Side-chain changes in a minibinder against 7,8-dihydroneopterin aldolase

The binder covers two neighbouring parts of the surface of 7,8-dihydroneopterin aldolase from Alphaproteobacteria. One is a short helix and the strand after it, where a leucine lies between lysines. The other is a long loop offering prolines, other nonpolar side chains and backbone groups able to form hydrogen bonds.

Target sequence: MTDRIFVTNLCLHGFHGVHKAEKSLGQKFFIDIDCRLGQPATSTDLMEETVHYGEVCDLAEELSGKTVFNLIETFAERIADAILQKWDIVEEVTVTVRKPSAPIRHLVDHVGVSITRARNG

Starting binder, 68 residues: SNAEILDYIGDIELIIELLKYLIRAYNKAKRTGEGGDARVADLADEIRIATEFLQAKVRQLKRVIAAQ

Predicted structure:
């Protein structure tokens, strides 16, 4: 199935990072989430039978607030795993985390990671 | 938006307060020898990282202003 439910540029204030300044002051993280479905998104016009993008945002926000990760790779992977666990309809999820305020000496728009996880690999 | 601008300014002010604290701690560690060379090196690295964080926040603030 090629149907997708997605969130683009979800802004969260989080404390992820290896450095003390990051863990104490936090920064903005921008998150893209793209869920590939194993069945049609709208087969019965019932909310409980599809992935709610509002609930996807809530899940990412909860994970970000509940745990401080050292690596944004781990943060992204945890979001992907939680989505696969919550919605059986999701066969594959891609999570991109952008970190525009990363404390590096170089001038960049942002650094980030993008990971893809599938239900059966 | 004005809310985004004020948010970045708030972050910058907090980083400046952190830098003031780190610089005082660094100078104390150098003066007293408390924690040895490792403590001094650690604080120097924290100052460098906080400075890089400040630079990134200023850069993002400029982008938000330019997008107005």

The binder's first helix lies against target Ala21, Leu25 and Lys28. Its second helix reaches the same region and follows the target loop from Pro100 to Asp109. Each candidate is made from the best design so far, the incumbent, and compared with it. All structures and effects on binding are computed, and none has been tested by experiment.

1. Problem: What do E46G and R59F do together in the binder's second helix? Solution: The candidate is predicted to bind about as well as the start, which remains the incumbent. Binder Gly46 loses the glutamate's packing and salt bridge with target Lys20. Binder Phe59 keeps contact with target Leu107 and trades a backbone hydrogen bond to Val108 for packing. Binder Gln55 gains contact with target Leu107 and a hydrogen bond to the Arg105 backbone. Gains and losses may cancel, or each may be small.

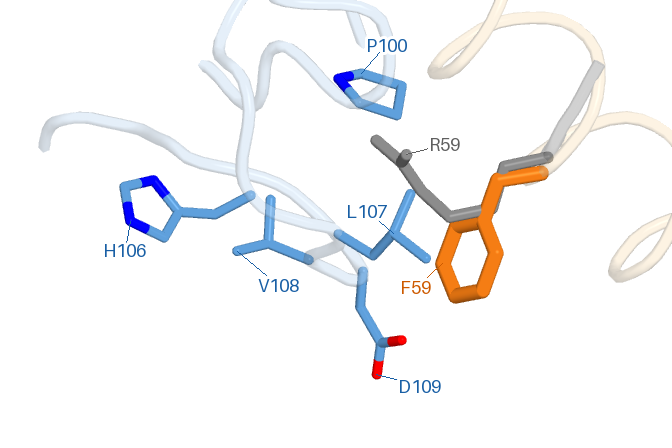
R59F beside target Leu107 and Val108, with the old side chain in gray, the new one in orange and target residues in blue. Each close-up shows one of several predicted models, with close polar atoms joined by dashes; only those that persist from model to model count as bonds in the text.

2. Problem: How does F53N, in the second helix, affect the design? Solution: It is predicted to bind worse. Binder Phe53 spans both parts of the site, touching target Ala21, Glu22, Leu25, Gln27, Ser101 and Pro103. The candidate cannot be placed reliably on the target, so its contacts are unknown, but a small polar amide is probably a poor substitute for that broad ring.

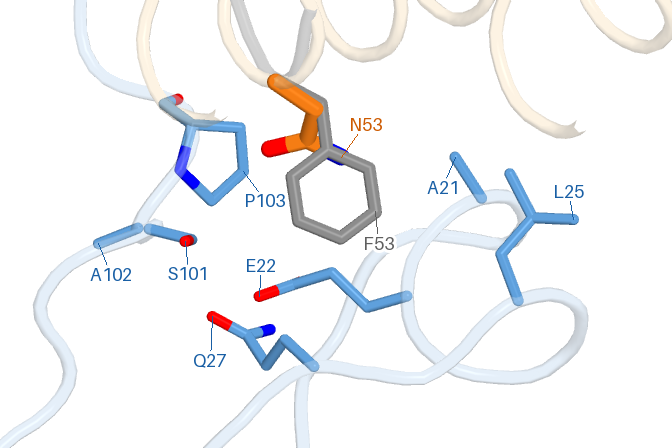
F53N laid onto the earlier design's pose, among target Ala21, Glu22, Leu25, Gln27, Ser101 and Pro103.

3. Problem: What if F53N comes with K57L, one helical turn along? Solution: This pair is also predicted to bind worse than the incumbent. Besides removing the ring, it replaces binder Lys57, which rests against target Ser101. No dependable binding position emerges. Leucine does not rescue F53N, and its own effect is unknown.

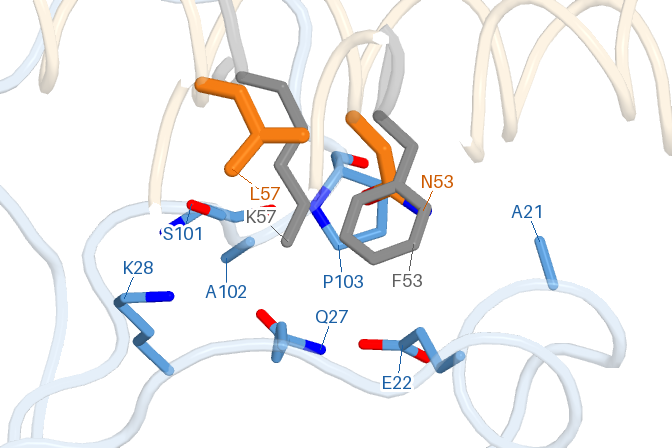
F53N and K57L with target Ala21, Glu22, Gln27, Lys28, Ser101 and Pro103.

4. Problem: How does the second helix take I49N with F53V? Solution: Predicted binding is worse. In the incumbent, binder Ile49 lies against target His19 and Pro103, sharing the proline with binder Phe53. The changes make one side chain polar and shrink the other, plausibly eroding a shared nonpolar patch. The candidate's placement is uncertain, and the two effects cannot be separated.

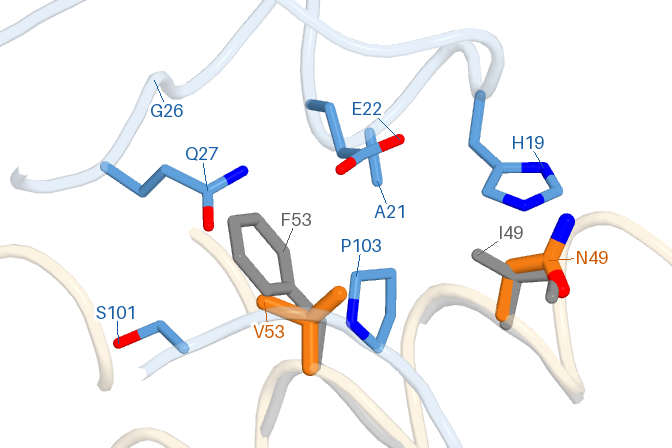
I49N and F53V overlaid on the earlier design's pose, near target His19, Ala21, Glu22 and Pro103.

5. Problem: What follows from L14I in the first helix and I49Q in the second? Solution: The candidate is expected to bind worse. Binder Leu14 normally meets target Leu25, and isoleucine moves its branch closer to the backbone. Glutamine puts an amide where binder Ile49 covers target His19 and Pro103. Either could disturb packing, but the modelled complex is too uncertain to show how.

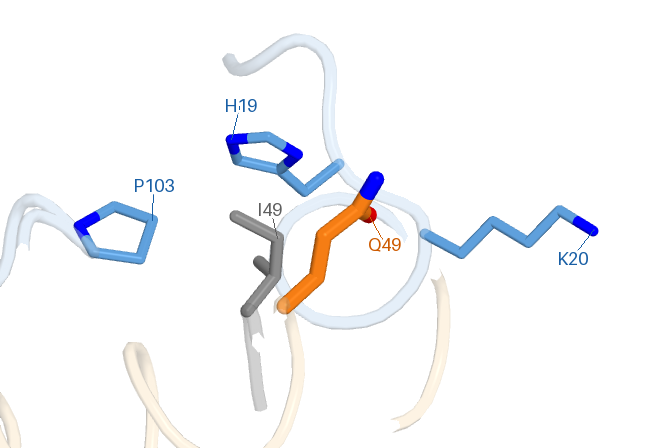
I49Q with target His19, Lys20 and Pro103.

6. Problem: How do E52R and A56L fare in the second helix? Solution: The design is predicted to bind worse, so the start is still the incumbent. Binder Glu52 lies along target Pro103, Ile104 and Arg105, while binder Ala56 sits against target Ser101. A new positive charge might be repelled by target Arg105, and leucine might crowd the loop. Without a reliable placement, both remain conjectures.

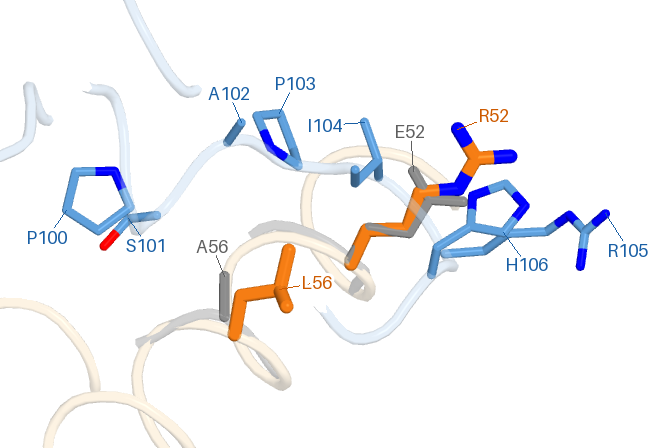
E52R and A56L superimposed on the earlier design's pose, along target Pro100 to His106.

7. Problem: What does E52Y do alone? Solution: This candidate is predicted to bind better and becomes the incumbent. Binder Tyr52 touches target Pro103, Ile104 and Arg105, as the glutamate does, and binder Gln55 gains contact with target Leu107. Since the partners at position 52 are unchanged, the likely advantage is fit: an aromatic face suits a proline ring and the nonpolar stem of an arginine.

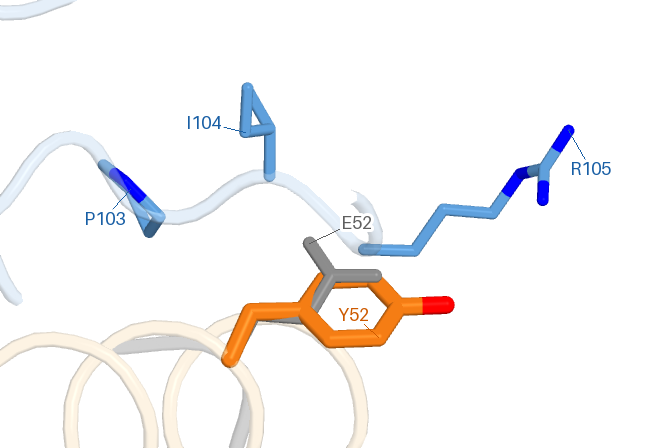
E52Y beside target Pro103, Ile104 and Arg105.

8. Problem: With E52Y carried forward, what comes of A56D and R63M in the second helix? Solution: Far worse binding is predicted. Aspartate brings charge and bulk to binder Ala56's place against target Ser101. Methionine cannot supply the hydrogen bond from binder Arg63 to the backbone of target Asp109. The complex has no trustworthy arrangement, and either change could contribute.

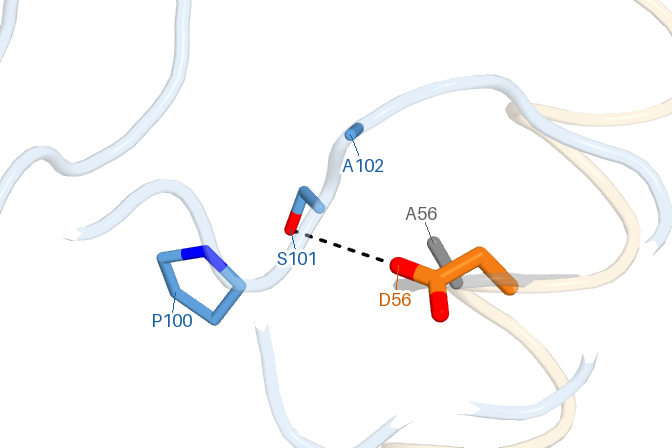
A56D with target Pro100, Ser101 and Ala102.

9. Problem: What is the effect of R63H, near the end of the second helix? Solution: Predicted binding is essentially unchanged, and the incumbent stays. Binder Arg63 leans on target Asp109 and hydrogen-bonds to its backbone, whereas the histidine finds no lasting partner. Binder Gln60 loses its hydrogen bond to the target Pro100 backbone, while binder Gln55 gains one to the target Arg105 backbone. The arginine seems dispensable, which points to A56D in candidate 8 without proving it responsible.

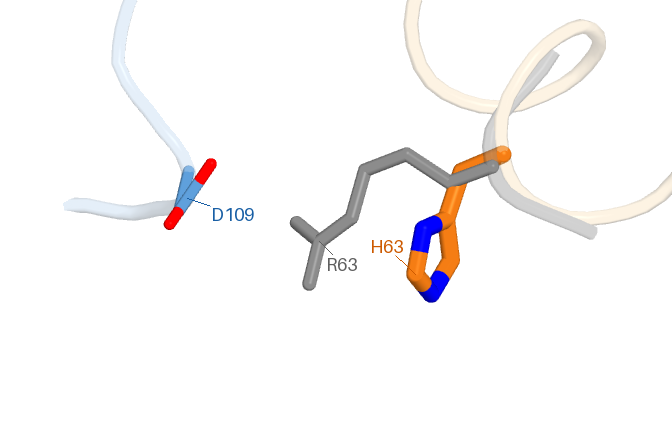
R63H and target Asp109.

10. Problem: How does Y52I compare with the incumbent? Solution: It is predicted to bind worse. Binder Ile52 still touches target Pro103 and Ile104 but no longer reaches Arg105. Binder Gln55 also leaves target Leu107, and a new hydrogen bond from binder Lys57 to the target Gly26 backbone does not compensate. Nonpolar character alone appears insufficient, suggesting that tyrosine's reach and flat shape matter.

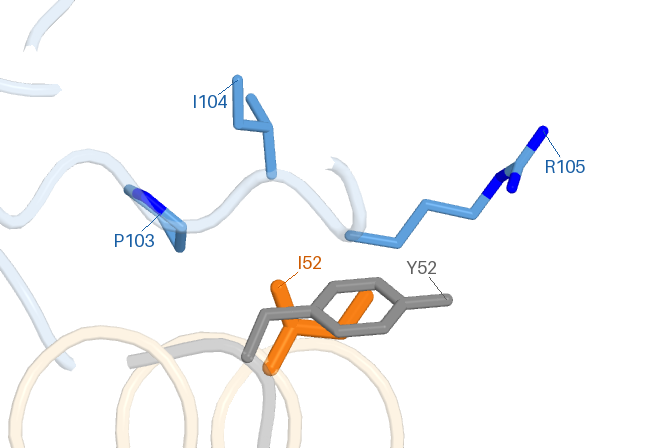
Y52I next to target Pro103, Ile104 and Arg105.

11. Problem: What happens with Y8W in the first helix and A56S in the second? Solution: The candidate is predicted to bind about equally well and is not kept. Binder Trp8 rests on target Lys28, like the tyrosine. Binder Ser56 retains contact with target Ser101 and adds a hydrogen bond to the Ala102 backbone. Binder Asp11 gains a salt bridge to target Lys28, binder Gln55 bonds to the target Arg105 backbone, and target Leu25 meets binder Leu18 instead of Phe53. Added contacts need not bring a net benefit.

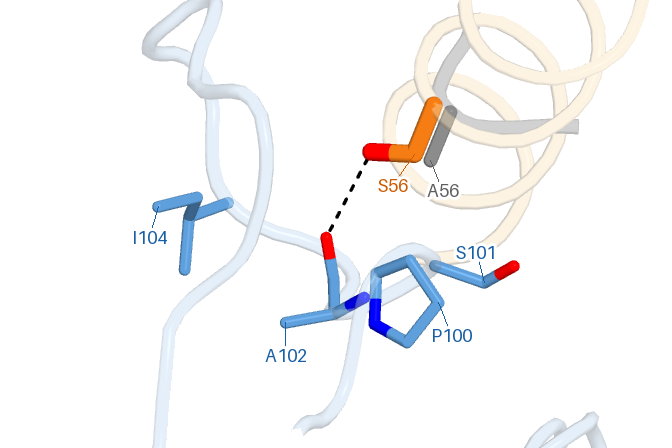
A56S with target Pro100, Ser101, Ala102 and Ile104.

12. Problem: What if Y52I is paired with L14M in the first helix? Solution: The result is predicted to bind worse. Binder Met14 settles against target Leu25, which the incumbent's leucine only grazes, and binder Asp7 adds packing with target Lys28. However, binder Ile52 again misses target Arg105, and binder Ile49, Phe53 and Gln55 lose target Pro103, Leu25 and Leu107, respectively. Candidate 10 suggests that Y52I is enough to account for the decline.

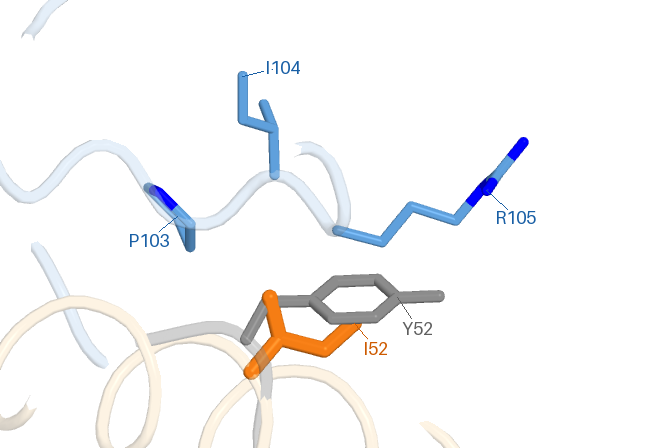
Y52I with the target segment from Pro103 to Arg105.

13. Problem: How do F53Y and A56E act together in the second helix? Solution: This candidate is predicted to bind far worse. Tyrosine adds a hydroxyl to the binder ring that sits between the target's helix and loop, and glutamate places a longer, charged side chain by target Ser101. No convincing bound arrangement is found. The parallel with candidate 8 suggests that acids suit binder position 56 poorly, although neither candidate isolates that change.

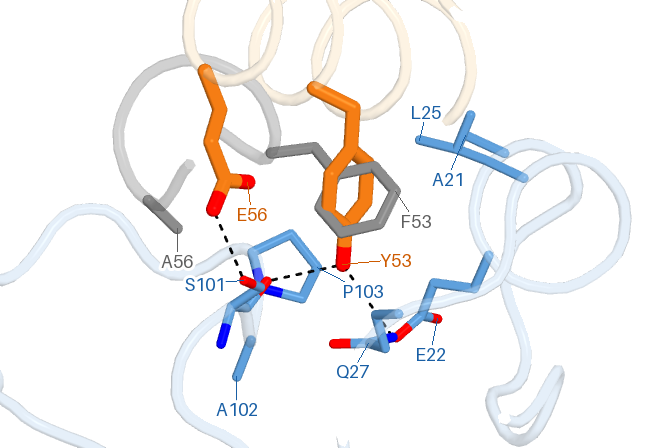
F53Y and A56E with target Ala21, Glu22, Leu25, Gln27, Ser101 and Pro103.

14. Problem: What do L14R in the first helix and R59H in the second produce? Solution: Better binding is predicted, and both changes join E52Y in the incumbent. Binder His59 preserves the hydrogen bond to the target Val108 backbone and adds packing against Leu107, a dual role that suits a polar ring. Binder Arg14, like the leucine, only brushes target Leu25. Binder Gln55 gains a hydrogen bond to the target Arg105 backbone, while binder Tyr8 loses target Lys28. Neither change is tested alone, so the credit belongs to the pair.

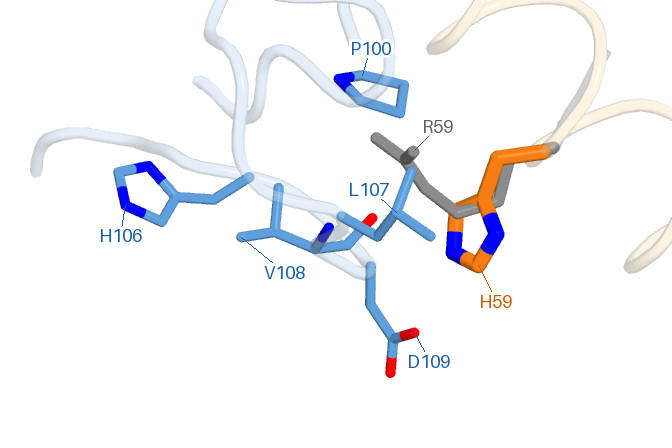
R59H near target His106, Leu107, Val108 and Asp109.

15. Problem: How does this incumbent respond to F53M? Solution: It is predicted to bind worse with methionine, so phenylalanine stays. Binder Met53 holds target Ala21, Glu22 and Pro103 but loses Leu25, Gln27 and Ser101, and binder His59 loses its hydrogen bond to target Val108. New contacts from binder Tyr8 and Asp11 to target Lys28, and from binder Leu18 to target Leu25, do not offset this. A flexible chain apparently fills this space less well than the ring.

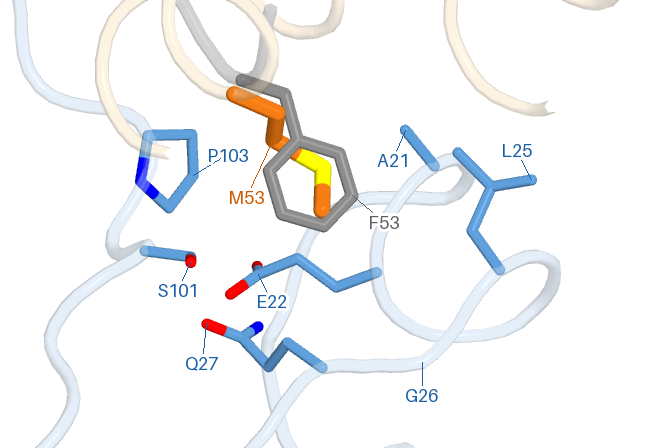
F53M among target Ala21, Glu22, Leu25, Gln27, Ser101 and Pro103.

16. Problem: What does D11E do in the first helix? Solution: Computed binding stays about level, and the incumbent is retained. Binder Asp11 hardly reaches target Lys28, whereas glutamate, one carbon longer, forms a salt bridge with it. The attraction may be offset by the cost of displacing water and ordering flexible side chains.

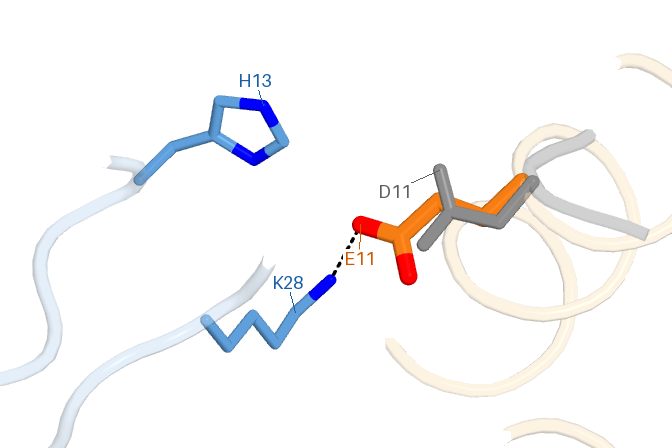
D11E with target His13 and Lys28.

17. Problem: What if D11E comes with I15V, one turn along? Solution: The candidate is predicted to bind better, and both changes are kept. Binder Glu11 again pairs with target Lys28, and the smaller binder Val15 maintains contact with target Leu25. Binder Tyr8 and Leu18 gain packing on target Lys28 and Leu25, respectively, while binder Lys57 leaves target Ser101. Comparison with candidate 16 suggests that I15V makes the difference, perhaps by letting the helix settle, but it may need D11E to do so.

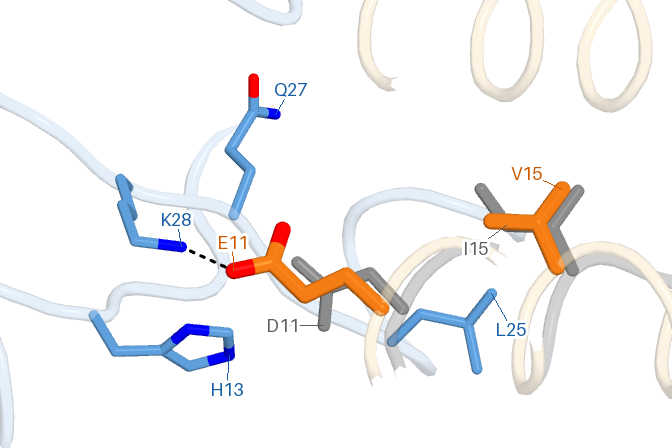
D11E and I15V beside target His13, Leu25, Gln27 and Lys28.

Candidate 17 is the best design overall. It carries D11E, L14R, I15V, E52Y and R59H, has a confidently modelled interface, and is predicted to bind far better than the start.

Final binder: SNAEILDYIGEIERVIELLKYLIRAYNKAKRTGEGGDARVADLADEIRIATYFLQAKVHQLKRVIAAQ

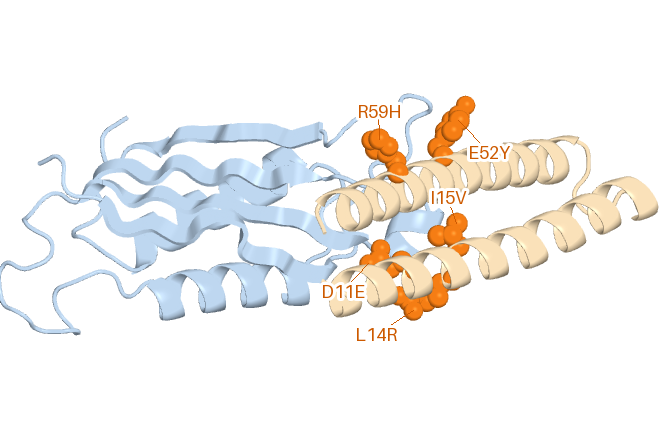
The whole final complex, with the target in pale blue, the binder in pale orange and side chains that differ from the start as orange spheres.

Against this target, the predictions favor a nonpolar centre on the binder's second helix. Binder Phe53 bridges the target's helix and loop, and every candidate replacing it is predicted to bind worse. Binder position 52 prefers tyrosine to glutamate or isoleucine along target Pro103 to Arg105. Binder Ile49 and a small, uncharged residue at position 56 also appear useful, though that evidence comes from paired changes.

Around this centre, the favored design hydrogen-bonds to the target loop's backbone through binder Gln55, His59 and Gln60. Binder Val15 and Leu18 cover target Leu25, while binder Asp7, Tyr8 and Glu11 give target Lys28 acidic and aromatic partners. Binder Arg63 seems less critical, and an extra salt bridge alone need not help. The predictions argue against giving up the rings at binder positions 52 and 53 and, more tentatively, against polar side chains at 49 and bulky or acidic ones at 56.